Engineer: A tryptophan sits on a strand beside proline-bearing loops in our target, a bacterial DUF4160 domain-containing protein. The binder is a nanobody, and numbering runs sequentially along each chain.

Target sequence: MPTVMRIHGYRFFFYSNEGSEPPHVHVEHAGMIAKFWLAPVESAGRSAFDARRIRLLETIVARHEFLILEAWHEHSDR

Starting nanobody: QVQLVESGGALVQPGGSLRLSCAASGFSLSDKGTRWYRQAPGKEREWVAGMSRDGRKISYEDSVKGRFTISRDDARNTVYLQMNSLKPEDTAVYYCNVLDGRSYWGQGTQVTVSS

Predicted complex (target, then binder):
Amino acid sequence: MPTVMRIHGYRFFFYSNEGSEPPHVHVEHAGMIAKFWLAPVESAGRSAFDARRIRLLETIVARHEFLILEAWHEHSDR
Amino acid sequence: QVQLVESGGALVQPGGSLRLSCAASGFSLSDKGTRWYRQAPGKEREWVAGMSRDGRKISYEDSVKGRFTISRDDARNTVYLQMNSLKPEDTAVYYCNVLDGRSYWGQGTQVTVSS
């Protein structure tokens, strides 16, 4: 599970072998995980994070979207 | 049971226009993220355009920006890709992708831009 970046104790990463899914990133903190679609950025669904935290994480993912997308394409080319 | 059916692909001359449709059944598109992808012969499938579930965020791949427009008609449960100023490089199978916790794909529609 390659880590893309770490910001304020949040780990942004990809799972291995995600099949043919479109670009997305997972965000982990304190055992909680959220999934965000890219292009454009939005939460993929329900998670243990509350709505305020999801909005914050969505903003962070959007701010770093270019870097995350580049990493996704390098990862998914395997 | 979710189904996505793309249509509108055709052979067109350079500079022409096409409108692709992706009709959904089995769920409502009004609260789903949507994307268009394409795959040219011998190439990887690539992202073209995307729209957030509420329709307020829209993104395009740089090579199609200003020429392609993604839109959604909630009453018809259909997402569209309007393609203008078509170039031979736009030749590909175009795929609709719908996001609902996981992703769903249509079977694709062929667009060929050639004189």
């Amino acid at each position: 599970m390659p880590t893309v970046m770490r910001i304020h104790g949040y780990r942004f990463f990809f799972y291995s072998n995600e099949g043919s899914e479109p670009p997305h990133v997972h965000v982990e903190h304190a055992g909680m995980i959220a999934k965000f679609w890219l292009a454009p950025v939005e939460s993929a669904g329900r998670s243990a994070f509350d709505a305020r935290r999801i909005r914050l994480l969505e903003t962070i993912v959007a701010r770093h979207e270019f870097l995350i997308l580049e990493a996704w394409h390098e990862h998914s080319d395997r | 049971q979710v189904q996505l059916v793309e249509s509108g692909g055709a052979l067109v001359q350079p500079g022409g226009s096409l409108r692709l449709s992706c009709a959904a059944s089995g769920f409502s598109l009004s609260d789903k993220g949507t994307r268009w992808y394409r795959q040219a012969p011998g190439k990887e499938r690539e992202w073209v355009a995307g729209m957030s579930r509420d329709g307020r965020k829209i993104s395009y791949e740089d090579s199609v920006k200003g020429r392609f427009t993604i839109s959604r008609d909630d009453a018809r449960n259909t997402v569209y890709l309007q393609m203008n100023s078509l170039k031979p490089e736009d030749t590909a199978v175009y795929y609709c992708n719908v996001l609902d916790g996981r992703s769903y794909w249509g079977q694709g529609t062929q667009v060929t831009v050639s004189s």

Analyst: Every structure here, like every gain, loss or tie, is a computed estimate rather than a measurement.

Engineer: In CDR2, the binder's Lys57 rests on target Pro40, hydrogen-bonds to the Val41 backbone and forms a salt bridge with Glu58. With Lys57Phe, is predicted binding tightened or loosened?

Analyst: Greatly loosened, by the look of it, with no reliable pose. A rigid ring may fit poorly where a flexible, charged chain lies. The starting sequence remains the working design.

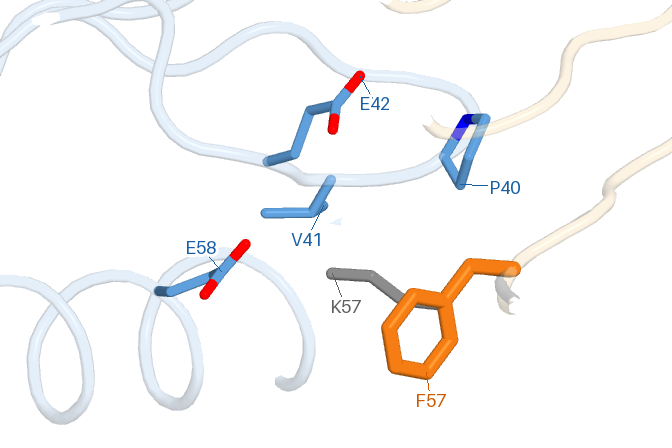
Lys57Phe overlaid on the earlier pose near target Pro40 and Glu58, with the old side chain gray, the new one orange and target residues blue. The close-ups each come from a single predicted structure, whose polar contacts are dashed; the description keeps to bonds found in a majority of the models.

Engineer: The binder's Ser52, also in CDR2, only grazes target Pro40 and Glu42. Does the Ser52Ile variant lose predicted affinity?

Analyst: No, it is roughly preserved. Isoleucine packs against both residues, while binder Lys57 loses its salt bridge to target Glu58. Those changes may offset each other, and the mutation is not kept.

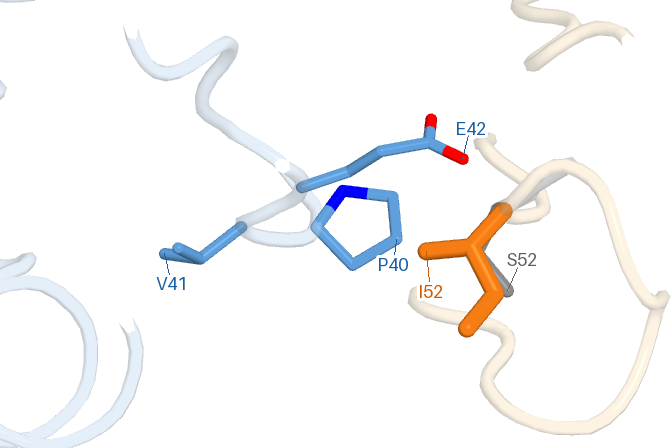
Ser52Ile beside target Pro40, Val41 and Glu42.

Engineer: In CDR3, the binder's Ser103 lies against target Pro22. Pick the word for Ser103Glu's modelled binding: stronger or weaker?

Analyst: Much weaker, and the complex has no dependable model. A longer, negative side chain probably suits neither the nonpolar proline nor the target's nearby Glu21.

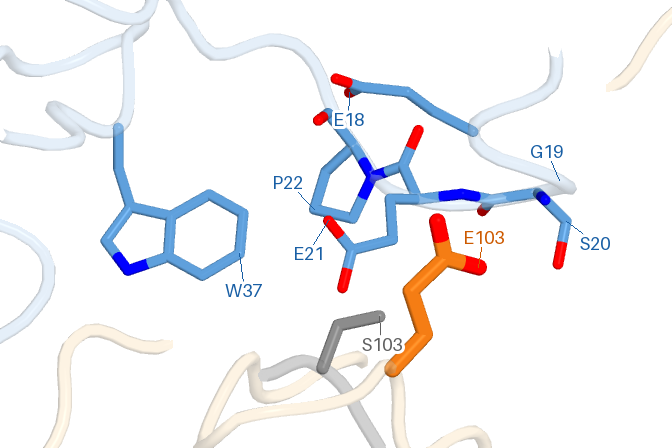
Ser103Glu overlaid on the earlier pose near target Glu21, Pro22 and Trp37.

Engineer: Take both binder positions together, Lys57 on target Pro40, Val41 and Glu58, and Ser103 on Pro22. Any binding benefit from Lys57Arg/Ser103Phe?

Analyst: None. The pair is a large predicted liability, without a convincing pose. Arginine keeps the charge, but both replacements add bulk and might crowd the site. Neither can be singled out.

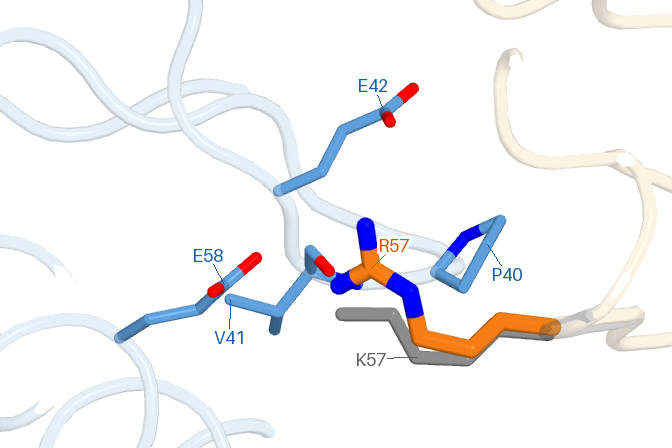
Lys57Arg overlaid on the earlier pose near target Pro40, Val41 and Glu58.

Engineer: The backbone of the binder's Gly101, in CDR3, hydrogen-bonds to target Lys35 and the Ala44 backbone. Classify predicted binding with Gly101Pro as increased, decreased or unchanged.

Analyst: Essentially unchanged. Proline, which has no backbone NH, gives up those bonds and just brushes target Lys35, Trp37 and Ala44. Perhaps a stiffer loop compensates. The working design keeps glycine.

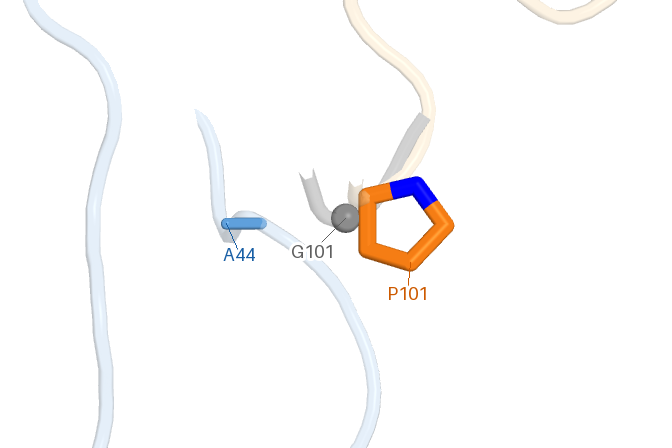
Gly101Pro beside target Ala44.

Engineer: The binder's Gly33, in CDR1, skims target Glu42. Its Arg53, in CDR2, meets Glu42 through packing, a salt bridge and a backbone hydrogen bond, and also bonds to the Ser43 backbone. Does Gly33Ala/Arg53Ile tighten or loosen the modelled binding?

Analyst: It loosens it sharply, leaving the placement uncertain. Isoleucine cannot pair with a carboxylate, which is a plausible cause, although the alanine could contribute.

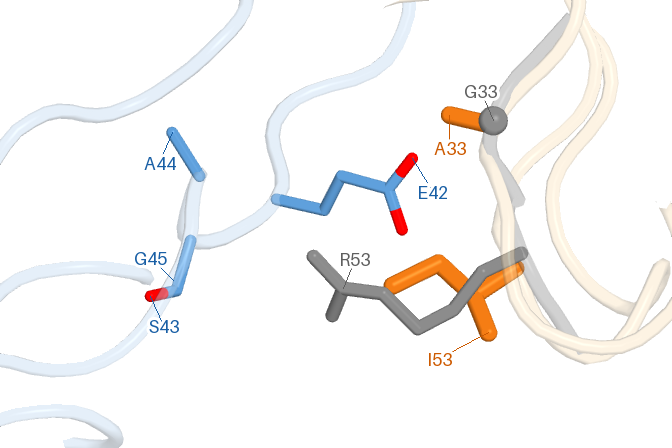
Gly33Ala/Arg53Ile overlaid on the earlier pose near target Glu42 and Ser43.

Engineer: The binder's Leu99, in CDR3, packs against target Pro22 and Trp37. Is Leu99Ala expected to lose affinity?

Analyst: No, affinity holds about level. Alanine still reaches Trp37 but leaves Pro22. Binder Tyr37 picks up target Pro23, while binder Arg35 stops packing on target Ala39. Leucine's full length seems dispensable, but the mutation is not adopted.

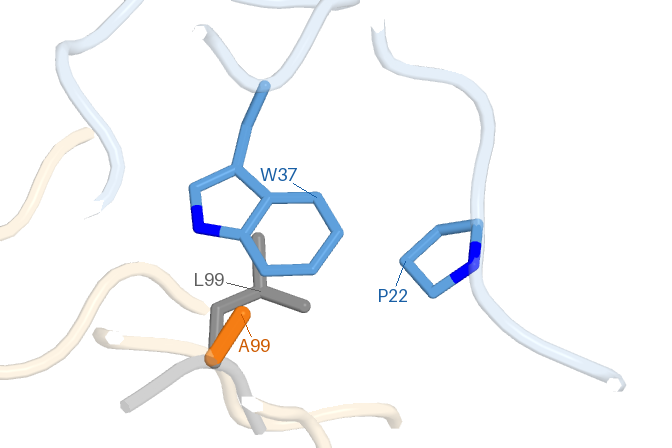
Leu99Ala beside target Pro22 and Trp37.

Engineer: Binder Gly33 is just within reach of target Glu42, and binder Ser103 sits on Pro22. Is predicted binding stronger or weaker for Gly33Lys/Ser103Thr?

Analyst: Far weaker, with no trustworthy pose. Lysine near a glutamate sounds attractive, but a glycine's place may offer little room. Threonine's extra methyl could also be responsible.

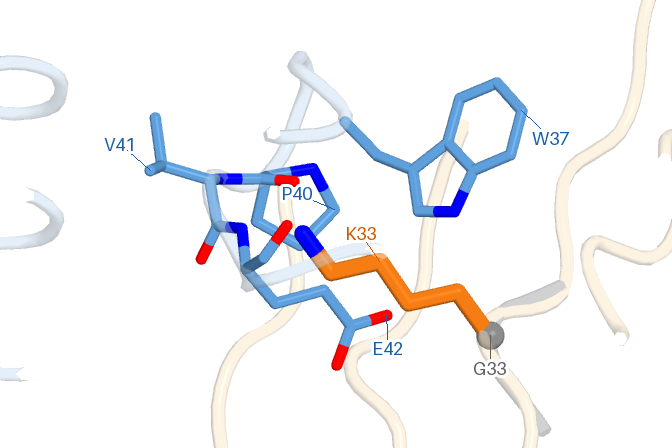
Gly33Lys overlaid on the earlier pose near target Trp37, Pro40 and Glu42.

Engineer: The binder's Arg35, in CDR1, hydrogen-bonds to the backbone of target Leu38, Ala39 and Pro40, and packs against Ala39. Any predicted benefit from Arg35His?

Analyst: None. It's a clear liability, and the pose becomes unreliable. Arginine's long chain ends in a group that can donate hydrogen bonds to several backbone carbonyls at once. Histidine probably lacks that reach.

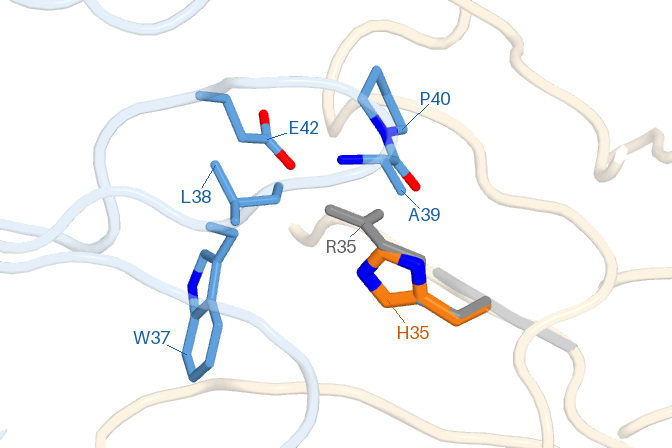
Arg35His overlaid on the earlier pose near target Leu38, Ala39 and Pro40.

Engineer: Binder Ser52 lightly touches target Pro40 and Glu42, and binder Gly101 bonds through its backbone to Lys35 and Ala44. Does Ser52Ile/Gly101Thr leave computed binding increased, decreased or unchanged?

Analyst: Increased, and this becomes the working design. Ile52 packs against Pro40 and Glu42, and Thr101 retains the glycine's backbone bonds. Binder Arg35 gains a salt bridge to target Glu42, while binder Asp100 gains a backbone hydrogen bond to target Trp37 and binder Ser103 packs against it. Binder Lys57 lets go of target Val41 and Glu58, so those links appear expendable. Since Ser52Ile alone is neutral, the gain seems to need threonine, perhaps steadying CDR3, either alone or with isoleucine.

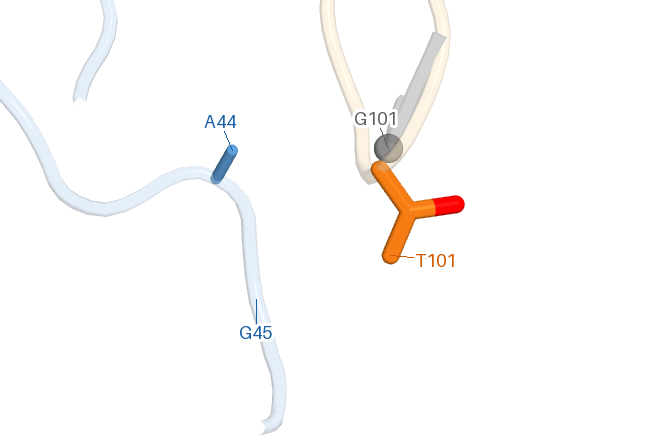
Gly101Thr beside target Ala44 and Gly45.

Engineer: The binder's Ser103 now touches both target Pro22 and Trp37. With Ser103Tyr, is predicted binding tightened or loosened?

Analyst: Loosened a great deal, it appears, with no credible pose. An aromatic ring can stack on proline or tryptophan, but only given space. Glutamate also fares badly here, suggesting that this spot favors a small residue.

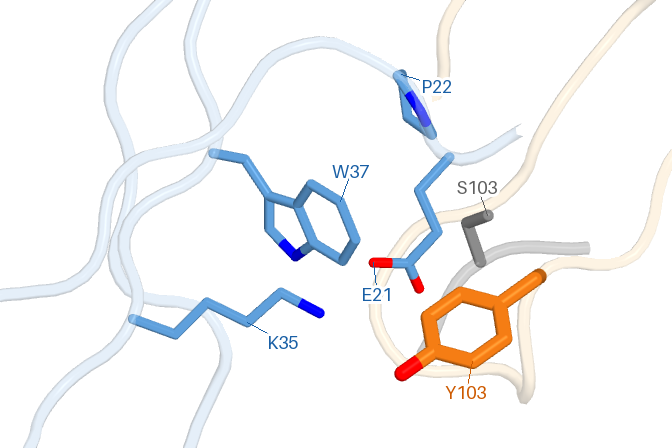
Ser103Tyr overlaid on the earlier pose near target Pro22, Lys35 and Trp37.

Engineer: The binder's Ser59, in CDR2, makes only glancing contact with target Ala39 and Pro40. Does the Ser59Lys variant lose affinity?

Analyst: No, it gains predicted affinity, and the mutation joins the working design. Lysine lays its hydrocarbon stretch against Pro40 and forms a salt bridge with Glu65 on a target helix. Length and positive charge together likely reach a partner that serine cannot.

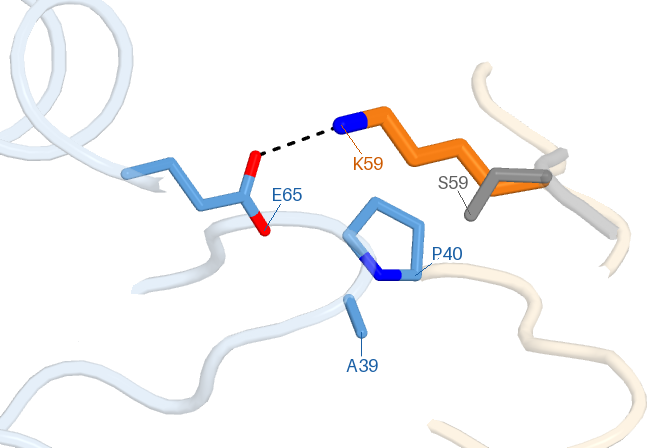
Ser59Lys beside target Ala39, Pro40 and Glu65.

Engineer: Binder Gly33 borders target Glu42, while binder Arg35 holds the backbone from Leu38 to Pro40 and packs on Ala39. Stronger or weaker modelled binding for Gly33Ile/Arg35Thr?

Analyst: Weaker by a wide margin, and no pose is dependable. Threonine is probably too short to replace arginine's bonds, and isoleucine may add crowding. Their effects cannot be separated.

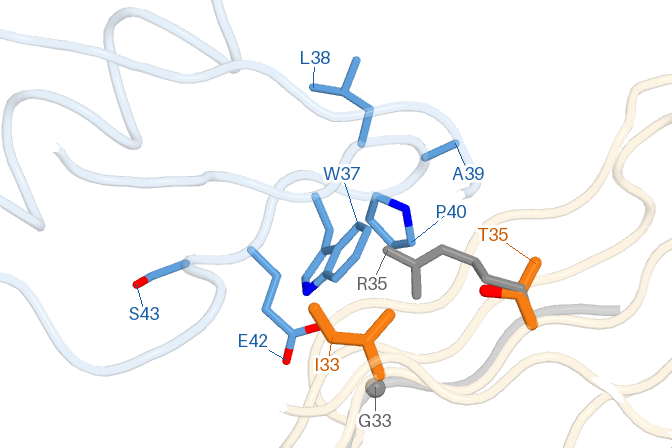
Gly33Ile/Arg35Thr overlaid on the earlier pose near target Leu38, Ala39, Pro40 and Glu42.

Engineer: Binder Arg35 has those same contacts, and the backbone of binder Thr101 bonds to target Lys35. Any benefit from Arg35Phe/Thr101Met?

Analyst: None. The predicted cost is heavy, with the binder's position left in doubt. Phenylalanine's ring cannot supply arginine's hydrogen bonds, which fits the histidine result, though methionine's share is unknown.

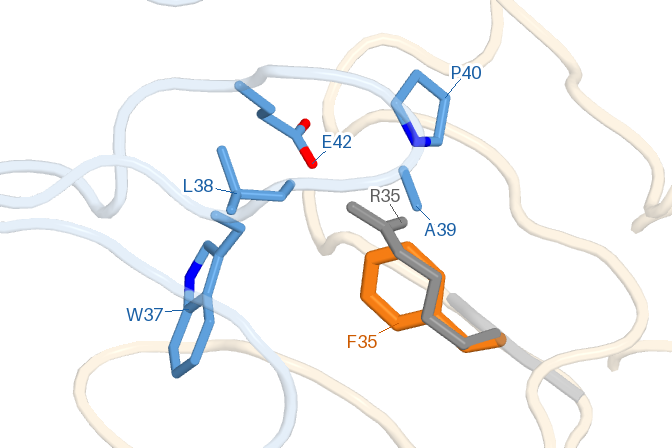
Arg35Phe overlaid on the earlier pose near target Leu38, Ala39 and Pro40.

Engineer: The binder's Leu99 still rests against target Pro22 and Trp37. How do you classify Leu99Val's predicted effect on binding?

Analyst: Binding is increased, and valine is carried forward. It keeps the Trp37 contact and releases Pro22. Binder Thr101 now packs on target Arg46 and loses its bond to target Lys35, while binder Arg35 no longer packs on target Ala39. A compact, branched side chain may let CDR3 settle better. Alanine also drops Pro22 yet only ties, in an earlier background, so shortening alone may not be the explanation.

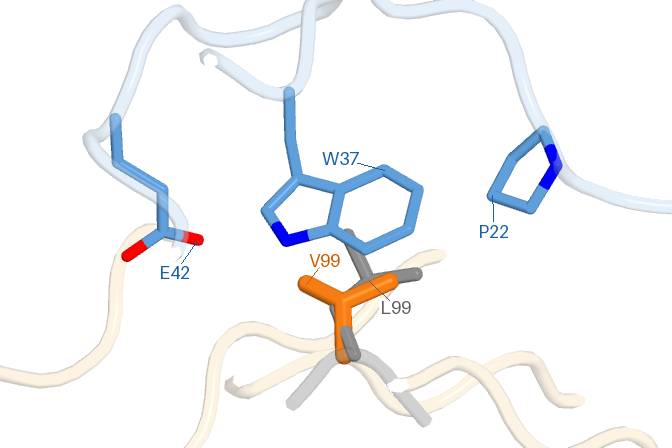
Leu99Val beside target Pro22, Trp37 and Glu42.

Engineer: Next door, the binder's Asp100 hydrogen-bonds through its backbone to target Trp37. Does Asp100Leu tighten or loosen predicted binding?

Analyst: It seems to loosen it substantially. The backbone bond survives, although binder Thr101 comes away from target Arg46. That looks like little change for so large a drop, so aspartate's side chain may have a role these contacts miss.

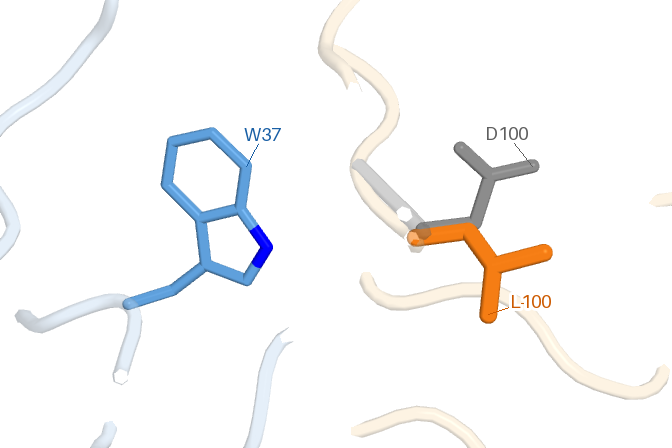
Asp100Leu beside target Trp37.

Engineer: Binder Arg35 now combines its bonds to the backbone of target Leu38, Ala39 and Pro40 with a salt bridge to Glu42. Does Arg35Val lose affinity?

Analyst: Yes, much of the predicted affinity is lost, along with any reliable pose. Valine offers neither the reach, the hydrogen-bond donors nor the charge. As a lone mutation, like the histidine, it points to arginine itself as an anchor.

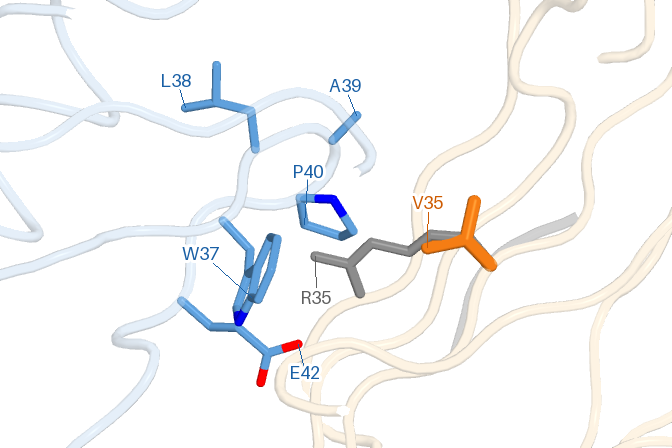
Arg35Val overlaid on the earlier pose near target Leu38, Ala39, Pro40 and Glu42.

Engineer: In CDR2, binder Gly50 skims target Ala39 and Pro40. Binder Arg53 has its salt bridge and backbone bond to Glu42, plus its bond to the Ser43 backbone. Pick the word for Gly50Pro/Arg53Leu's computed binding: stronger or weaker?

Analyst: Much weaker, with no convincing placement. Leucine removes the charge pairing, and proline could distort the strand leading into the loop. Either might be enough.

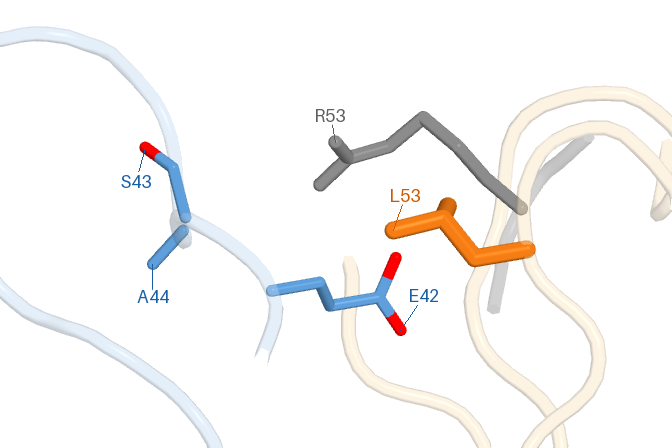
Arg53Leu overlaid on the earlier pose near target Glu42, Ser43 and Ala44.

Engineer: The binder's Asp100 still has its backbone bond to target Trp37. Any binding benefit from Asp100His?

Analyst: None. It's a large predicted liability, although histidine keeps that bond. The contacts don't explain the drop. Since leucine also fares badly, aspartate's charge or small size may matter, perhaps for the loop's shape.

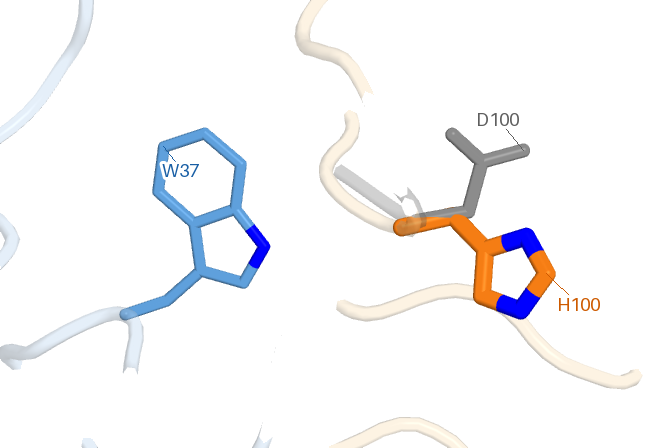
Asp100His beside target Trp37.

Engineer: Which design comes out best overall?

Analyst: The one carrying Ser52Ile/Ser59Lys/Leu99Val/Gly101Thr. It is predicted to bind far better than the start, and its interface is modelled with confidence.

Final nanobody: QVQLVESGGALVQPGGSLRLSCAASGFSLSDKGTRWYRQAPGKEREWVAGMIRDGRKIKYEDSVKGRFTISRDDARNTVYLQMNSLKPEDTAVYYCNVVDTRSYWGQGTQVTVSS

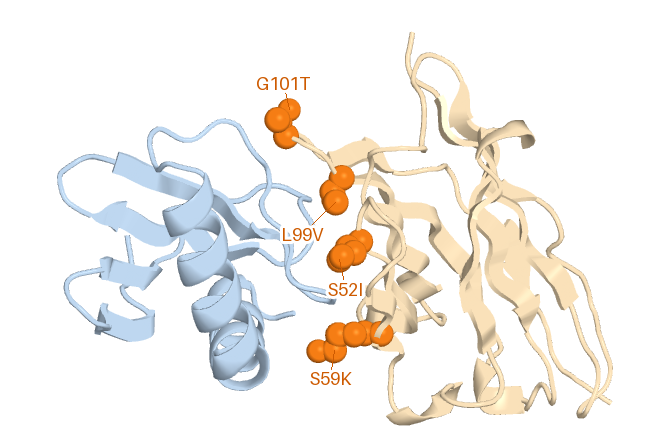
The whole final complex, with the target pale blue, the binder pale orange and side chains that differ from the start as orange spheres.

Engineer: So what does this target want from a binder?

Analyst: The predictions favor long, positive side chains along the target loop from Leu38 to Ser43. Binder Arg35 holds its backbone and pairs with Glu42, and Lys59 crosses Pro40 to reach Glu65. Arg53 also pairs with Glu42, though its importance is less certain because it changes only alongside other mutations. Binder Ile52 and Lys57 cover target Pro40, and framework Trp47 meets target Ala39.

Around target Trp37 and Pro22, they favor compact CDR3 residues: Val99, Asp100, Thr101 and Ser103. The binder's Asn97 and framework Tyr37 and Trp105 add packing on Pro22.

They argue against replacing binder Arg35 or Asp100, putting phenylalanine at 57, or putting a bulky or acidic residue at 103. Keeping the binder's glycines at 33 and 50 is the cautious choice, although the evidence there comes only from paired mutations.